User: The target is phage tail assembly chaperone G from Clostridia, or possibly one domain of it.

Target sequence: MKIVVKNKEYDSGKLGRKKYKEYSEVREDLSDEGKSYTDADLDRMVKVIVTLFDNQFTEDDINEDFEVSDIIYNFLRFDIEIGEKLTEKLDKTNNLFMIGKK

The starting design is a 66-residue minibinder: SEERRRKLKAIREALRESLEEMEKVLQERRRVGGKDPEKEEELDRELRRIRMEIRYNMRLQAKLLQ

A model of the two together, with the target as the first chain:
Amino acid sequence: MKIVVKNKEYDSGKLGRKKYKEYSEVREDLSDEGKSYTDADLDRMVKVIVTLFDNQFTEDDINEDFEVSDIIYNFLRFDIEIGEKLTEKLDKTNNLFMIGKK
Amino acid sequence: SEERRRKLKAIREALRESLEEMEKVLQERRRVGGKDPEKEEELDRELRRIRMEIRYNMRLQAKLLQ
Repeated sequence: MKIVVKNKEYDSGKLGRKKYKEYSEVREDLSDEGKSYTDADLDRMVKVIVTLFDNQFTEDDINEDFEVSDIIYNFLRFDIEIGEKLTEKLDKTNNLFMIGKK
Repeated sequence: SEERRRKLKAIREALRESLEEMEKVLQERRRVGGKDPEKEEELDRELRRIRMEIRYNMRLQAKLLQ
């Protein structure tokens, strides 16, 4: 997955179980009421994004370069992309298993 | 199963569409820039609706992946 911070592009690299778990925990802890995200919610989003990219940039870099709406958009985009990668792995495993039974 | 795969594909497509819509609403909100408070409030309501739709679909996806 890729992000541009202060005009430099970064890549998240491999999505391990630790990164996935940390990201999922933030998603589950966010407010459910349909209200605007709190400052605490935004801080958690920024922290998990920095962790996802292996600390190649800092929370300050995001907070200085991104508007609040960009933080939310990127948090949701990465959540969706992580889900897509898991779905792709399941599809490949099922296909290989079905081929092997022939 | 094939039914599970079809559901996951539909969810992925819905999520991508929601992200594209969210990006367009954010662009419009920047263009308004506080010049039209009624329009800005309408766009903020749209962002909340889209966010909740994404959240709902992500929960469905998570259940299917277990």

Where does it sit on the target?

Expert: Its two helices lie against the target's helical stretch from about S69 to M98 and a neighbouring segment from R27 to Y37, which includes a loop. All structures and outcomes here are computed predictions, not laboratory measurements. Each mutant is compared with the working design, meaning the best binder so far.

User: Binder R5, in the first helix, forms a salt bridge with target D91. Is R5I predicted to weaken or strengthen the association?

Expert: To strengthen it, so R5I enters the working design. I5 packs against target L90 and D91, while binder K9 takes up the salt bridge to D91. The binder probably gains a nonpolar contact without giving up the charge pairing.

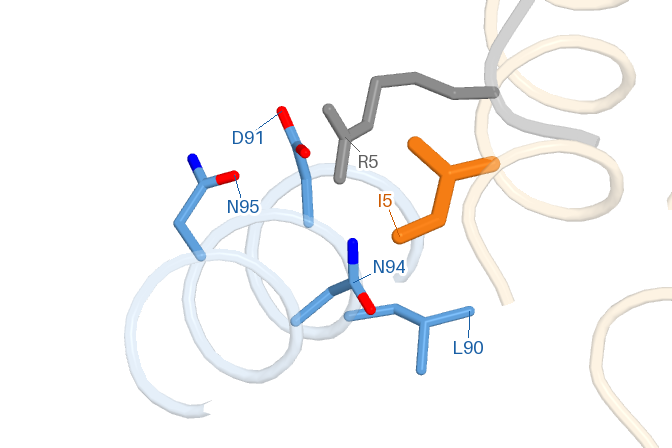
R5I beside target L90, D91 and N94, with the old side chain in gray, the new one in orange and target residues in blue. Only one of the repeated predictions is pictured each time, with dashes for its possible hydrogen bonds; a bond that most other predictions lack is treated as absent in the text.

User: Binder E2 only grazes target N94 and M98. Does E2Q gain or lose predicted affinity?

Expert: Neither, and the working design stands. Q2 just brushes N94, so the charge at this fringe position seems to matter little.

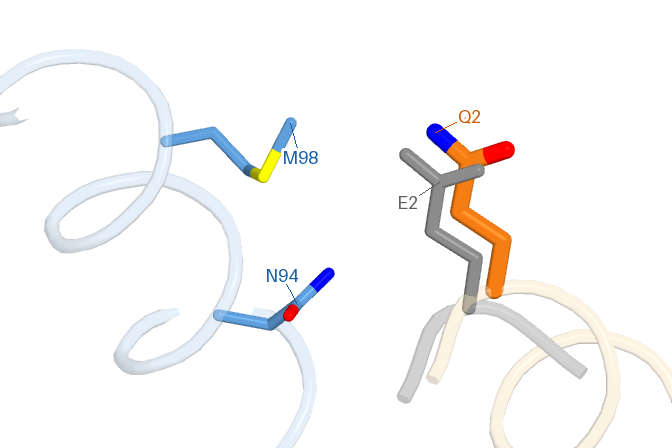
E2Q with target N94 and M98.

User: Binder R12 rests against target E84. Weaker or stronger in the model: E2Q/R12L, which pairs its replacement with that same change at position 2?

Expert: Neither, so it is not kept. Q2 again skims N94, and L12 lies against target G83, E84 and T87. Binder M58 and Q61 lose their packing on target I80 and G83, so gains and losses may cancel.

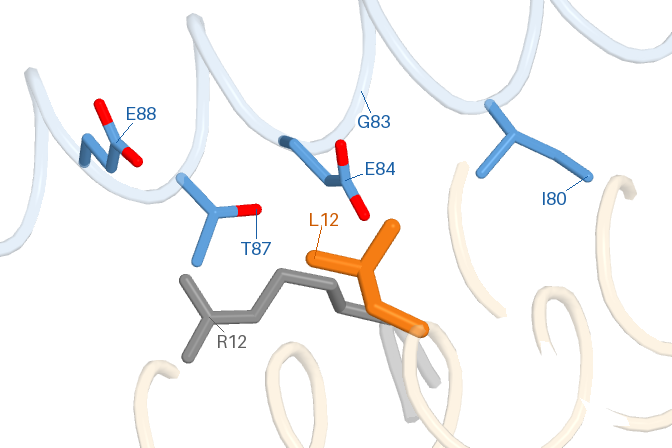
R12L with target G83, E84 and T87.

User: In the second helix, binder Q61 sits against target G83. Is Q61N expected to keep, gain or lose binding?

Expert: Likely to keep it, which leaves the working design as it is. The shorter N61 leaves G83 and hardly reaches target T87, suggesting that the glutamine contributes little.

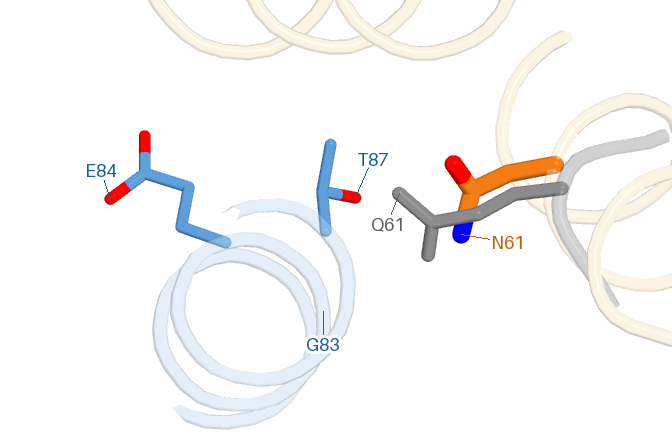
Q61N with target G83, E84 and T87.

User: Binder M52 lies on the target loop at E33 and G34, while E2 is at the fringe. Would switching to E2Q/M52K improve predicted binding?

Expert: No, it is a setback. K52 touches E33 without a salt bridge and leaves G34, and binder R51 loses its hydrogen bond to the backbone of target K35. Since E2Q alone is neutral, M52K is the likely cause, perhaps because methionine fits the loop better.

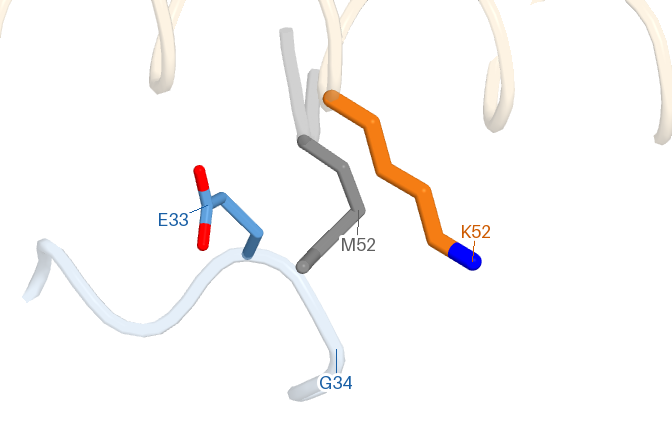
M52K with target E33 and G34.

User: Binder I54 contacts target L76, and binder L65 contacts target Y20 and L86. Does I54F/L65S weaken or strengthen the modelled association?

Expert: It weakens it greatly, and no reliable bound arrangement emerges. Phenylalanine may crowd L76, and serine removes a nonpolar side chain, but their effects cannot be separated.

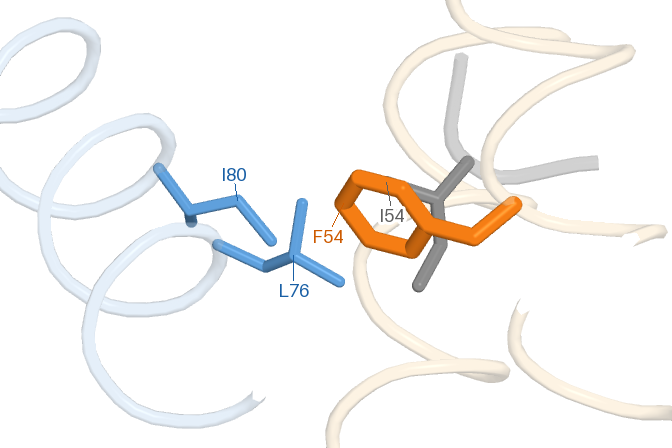
I54F with target L76 and I80.

User: Binder L15 packs against target I80, and L65 against target Y20 and L86. Does L15I/L65H gain or lose computed affinity?

Expert: It loses a great deal, with no dependable placement on the target. Isoleucine branches close to the backbone and suits a helix less well, while histidine is more polar than leucine. Either could be responsible.

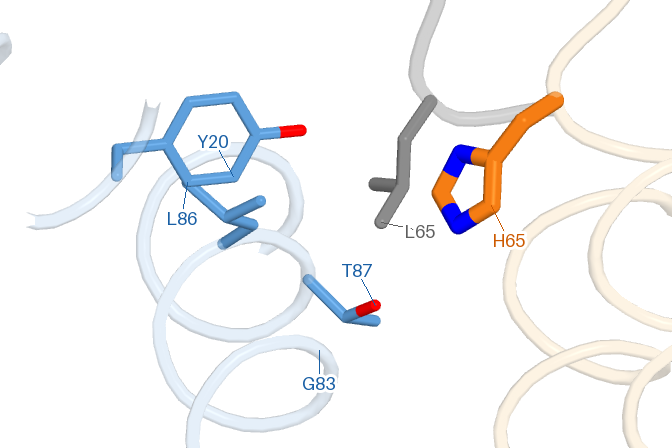
L65H with target Y20, G83, L86 and T87.

User: In the working design, binder R55 hydrogen-bonds to the backbone of target R27. Is the binder with R55K predicted to be weaker or stronger?

Expert: Weaker. K55 bonds instead to the backbone of target D32 and K35 and leans on Y37, while binder R51 loses its hold on K35 and Y37. The two long, positive side chains may be competing for the same stretch of loop.

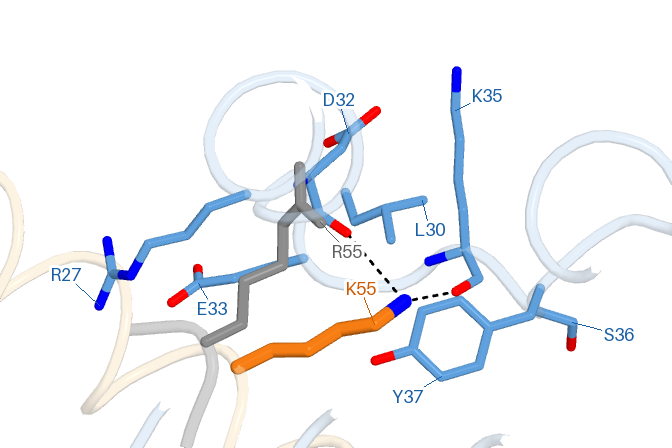
R55K with target R27, D32, K35 and Y37.

User: Binder I5 touches target L90 and D91, and L15 touches target I80. Should we expect I5V/L15Q to keep, gain or lose binding?

Expert: It is likely to lose binding. V5 retains both partners and adds target N94, and Q15 still meets I80, though binder M58 no longer does. A polar amide against nonpolar I80 is a plausible cost, but neither replacement is tested alone.

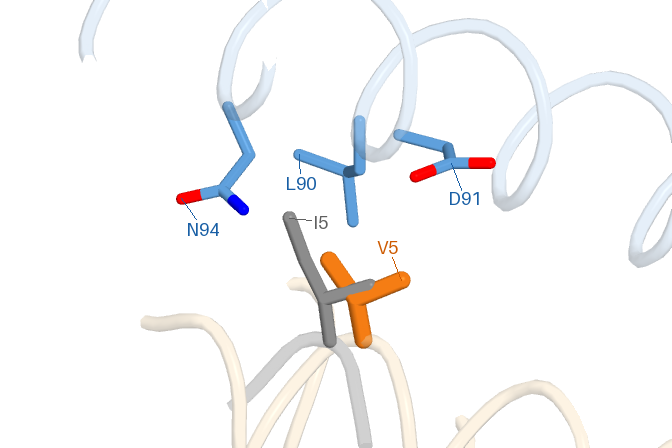
I5V with target L90, D91 and N94.

User: Would L65A, changing only the binder leucine that meets target Y20 and L86, give a better predicted binder?

Expert: No, a worse one. A65 makes no lasting contact with the target. A large nonpolar side chain seems to hold this end of the helix down, which also fits the losses in the mutants carrying serine or histidine here.

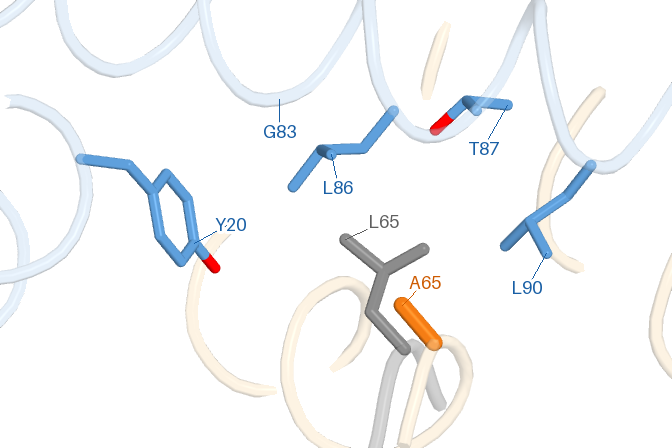
L65A with target Y20, L86 and L90.

User: Binder R30 forms a salt bridge with target D70, and Q61 rests on target G83. Does R30K/Q61Y weaken or strengthen the predicted association?

Expert: It strengthens it, and both replacements join R5I in the working design. K30 preserves the salt bridge. Y61 lies on G83 and hydrogen-bonds to its backbone and to target T87. Glycine has no side chain, leaving room for a ring, so tyrosine is an appealing explanation, although nothing separates it from R30K.

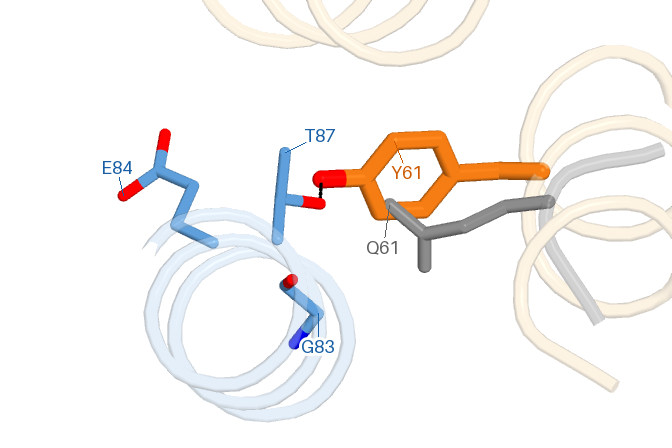
Q61Y with target G83, E84 and T87.

User: Binder I54 sits against target L76. Does I54M gain or lose affinity in the prediction?

Expert: It loses affinity. M54 still meets L76, so the contacts do not explain the drop. Compact isoleucine may simply fit better than flexible methionine or the bulky phenylalanine tried earlier.

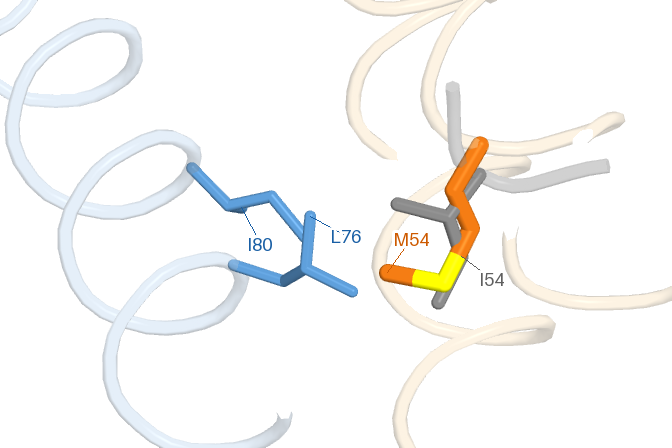
I54M with target L76 and I80.

User: Binder E23 lies against target Y73. Binder R55 now bonds to the backbone of target S31, pairs with D32 and touches Y37. Weaker or stronger, as modelled: E23D/R55W?

Expert: Much weaker. D23 stays on Y73, while W55 rests on target R27 and S31 with neither the hydrogen bond nor the salt bridge. Losing a positive group beside this acidic loop probably hurts, though aspartate, a poor helix former, may contribute.

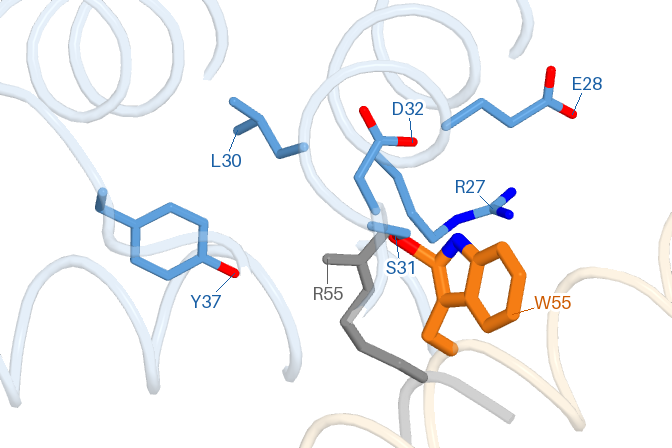
R55W with target R27, S31, D32 and Y37.

User: Binder R51 contacts target Y37 and I72, and binder R59 forms a salt bridge with target D32. Is R51A/R59I expected to keep, gain or lose binding?

Expert: Likely to lose a lot, and the model finds no convincing complex. Alanine may be too small to cover Y37, and isoleucine cannot pair with D32. Either or both could matter.

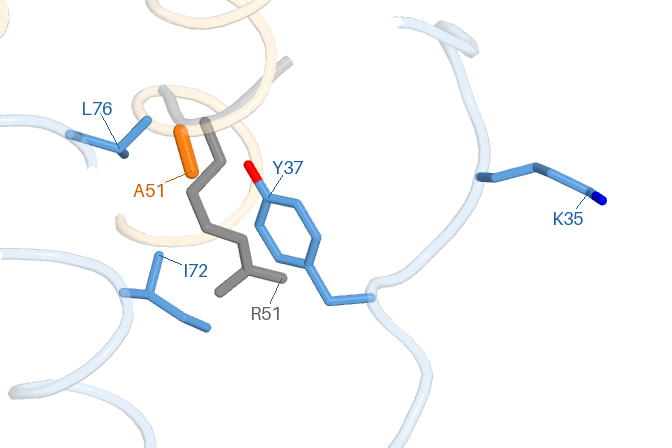
R51A with target Y37, I72 and L76.

User: Binder I5 now touches target D91 and N94, and binder L8 touches target T87. Would moving to I5K/L8Q be a predicted improvement?

Expert: No, a severe setback, with no trustworthy binding position. Both replacements put polar groups in place of nonpolar ones. That fits the earlier advantage of isoleucine over arginine at position 5, although L8Q may share the blame.

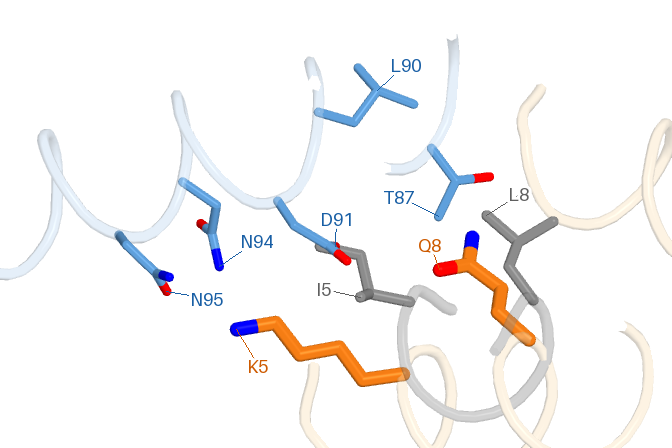
I5K/L8Q with target T87, L90, D91 and N94.

User: Binder R4 scarcely reaches target L90, and R59 pairs with target D32. Does R4Q/R59E weaken or strengthen the computed association?

Expert: It weakens it sharply. Neither new residue holds a stable contact with the target. R59E is the likelier cause, since it trades a salt bridge for a negative charge near the acidic loop, but it is not tested alone.

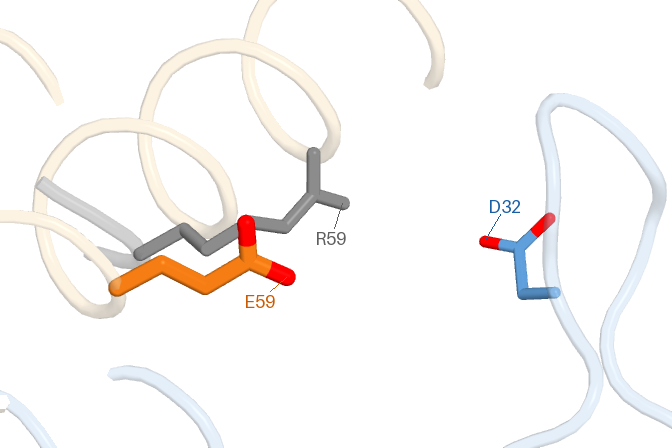
R59E with target D32.

User: Binder M58 packs against target R27, D79 and I80. Does M58S gain or lose predicted affinity?

Expert: Neither, and the working design keeps methionine. S58 only skims D79 and I80, so the contacts leave this tolerance unexplained. A residue can touch several partners and apparently still contribute little.

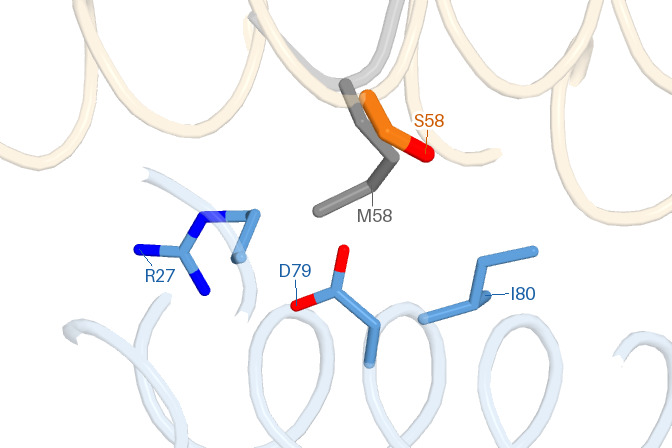
M58S with target R27, D79 and I80.

User: Binder R51 lies against target Y37 and I72, while R55 engages target S31, D32 and Y37. Is the binder with R51V/R55K predicted to be weaker or stronger?

Expert: Much stronger, and both replacements are carried forward. V51 packs against target Y37 and L76. K55 hydrogen-bonds to the backbone of target L30, D32 and K35 and touches S31, E33 and Y37. Binder Y56 also settles on target E33, and R59 forms a salt bridge with it.

R55K alone is a predicted loss in an earlier working design, so context seems to matter. Valine may supply nonpolar packing while freeing the loop for lysine, though its own share is unknown.

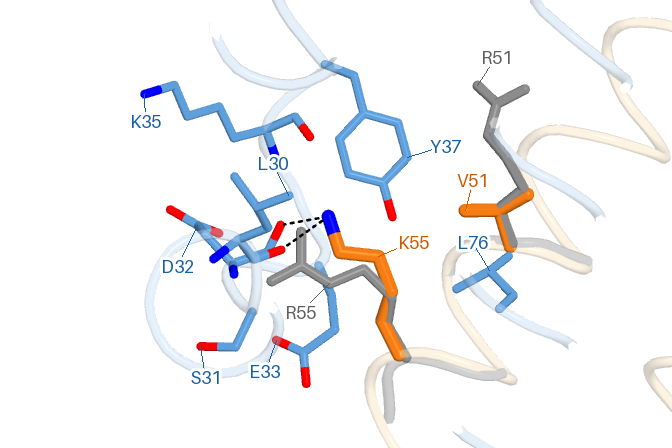
R51V/R55K with target L30, D32, K35, Y37 and L76.

User: Binder K39 has no lasting target contact, and A62 just grazes target R27. Is K39R/A62G expected to keep, gain or lose binding?

Expert: Likely to lose it by a wide margin. R39 stays clear of the target and G62 still grazes R27, so their own contacts explain little. Binder K55 loses its bond to target L30, and L65 slips off target G83. Glycine may loosen the second helix, though K39R cannot be excluded.

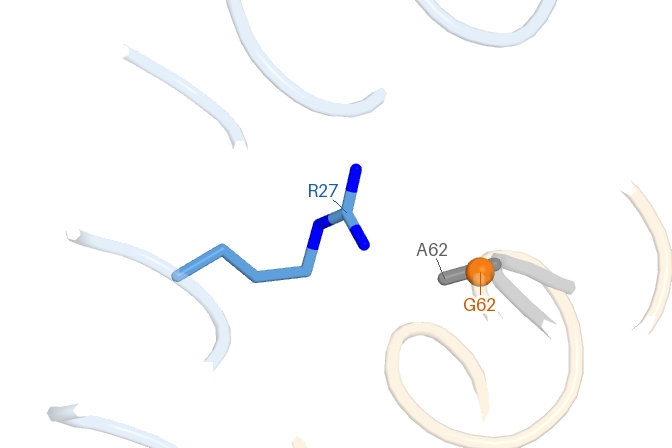
A62G with target R27.

User: Which design comes out best overall?

Expert: The one carrying R5I/R30K/R51V/R55K/Q61Y, with a confidently modelled interface and much better predicted binding than the start.

Its sequence is: SEERIRKLKAIREALRESLEEMEKVLQERKRVGGKDPEKEEELDRELRRIVMEIKYNMRLYAKLLQ

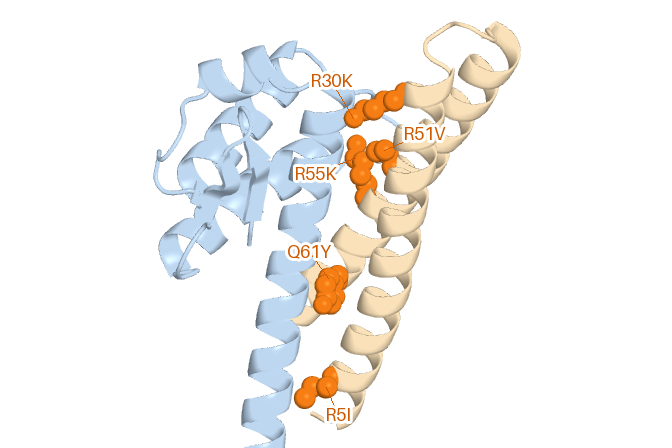
The whole final complex, with the target in pale blue, the binder in pale orange and side chains that differ from the start as orange spheres.

User: What does this target want from a binder?

Expert: The predictions favor a nonpolar core with well-placed positive charges around it. Binder L15, L19, M22, L26 and I54 cover target Y73, L76 and I80, although L19, M22 and L26 are never varied. Isoleucine is preferred at binder positions 5 and 54, and leucine at 65, against target L86. Tyrosine at 61, introduced with K30, lies over target G83 and bonds to T87.

At the target loop, the favored combination is valine at binder position 51 against Y37, lysine at 55 bonding to the backbone, and arginine at 59 facing the acidic side chains. Binder K9, R16 and K30 pair with target D91, E84 and D70. Positions 2, 12 and 58 tolerate the replacements tried.

The predictions argue against shrinking binder L65, putting methionine at 54 or lysine at 52, and using K55 while R51 remains. With less certainty, because the replacements come in pairs, they also discourage polar residues at 5, 8 and 15, removing the positive charge at 55 or 59, and placing glycine in the second helix.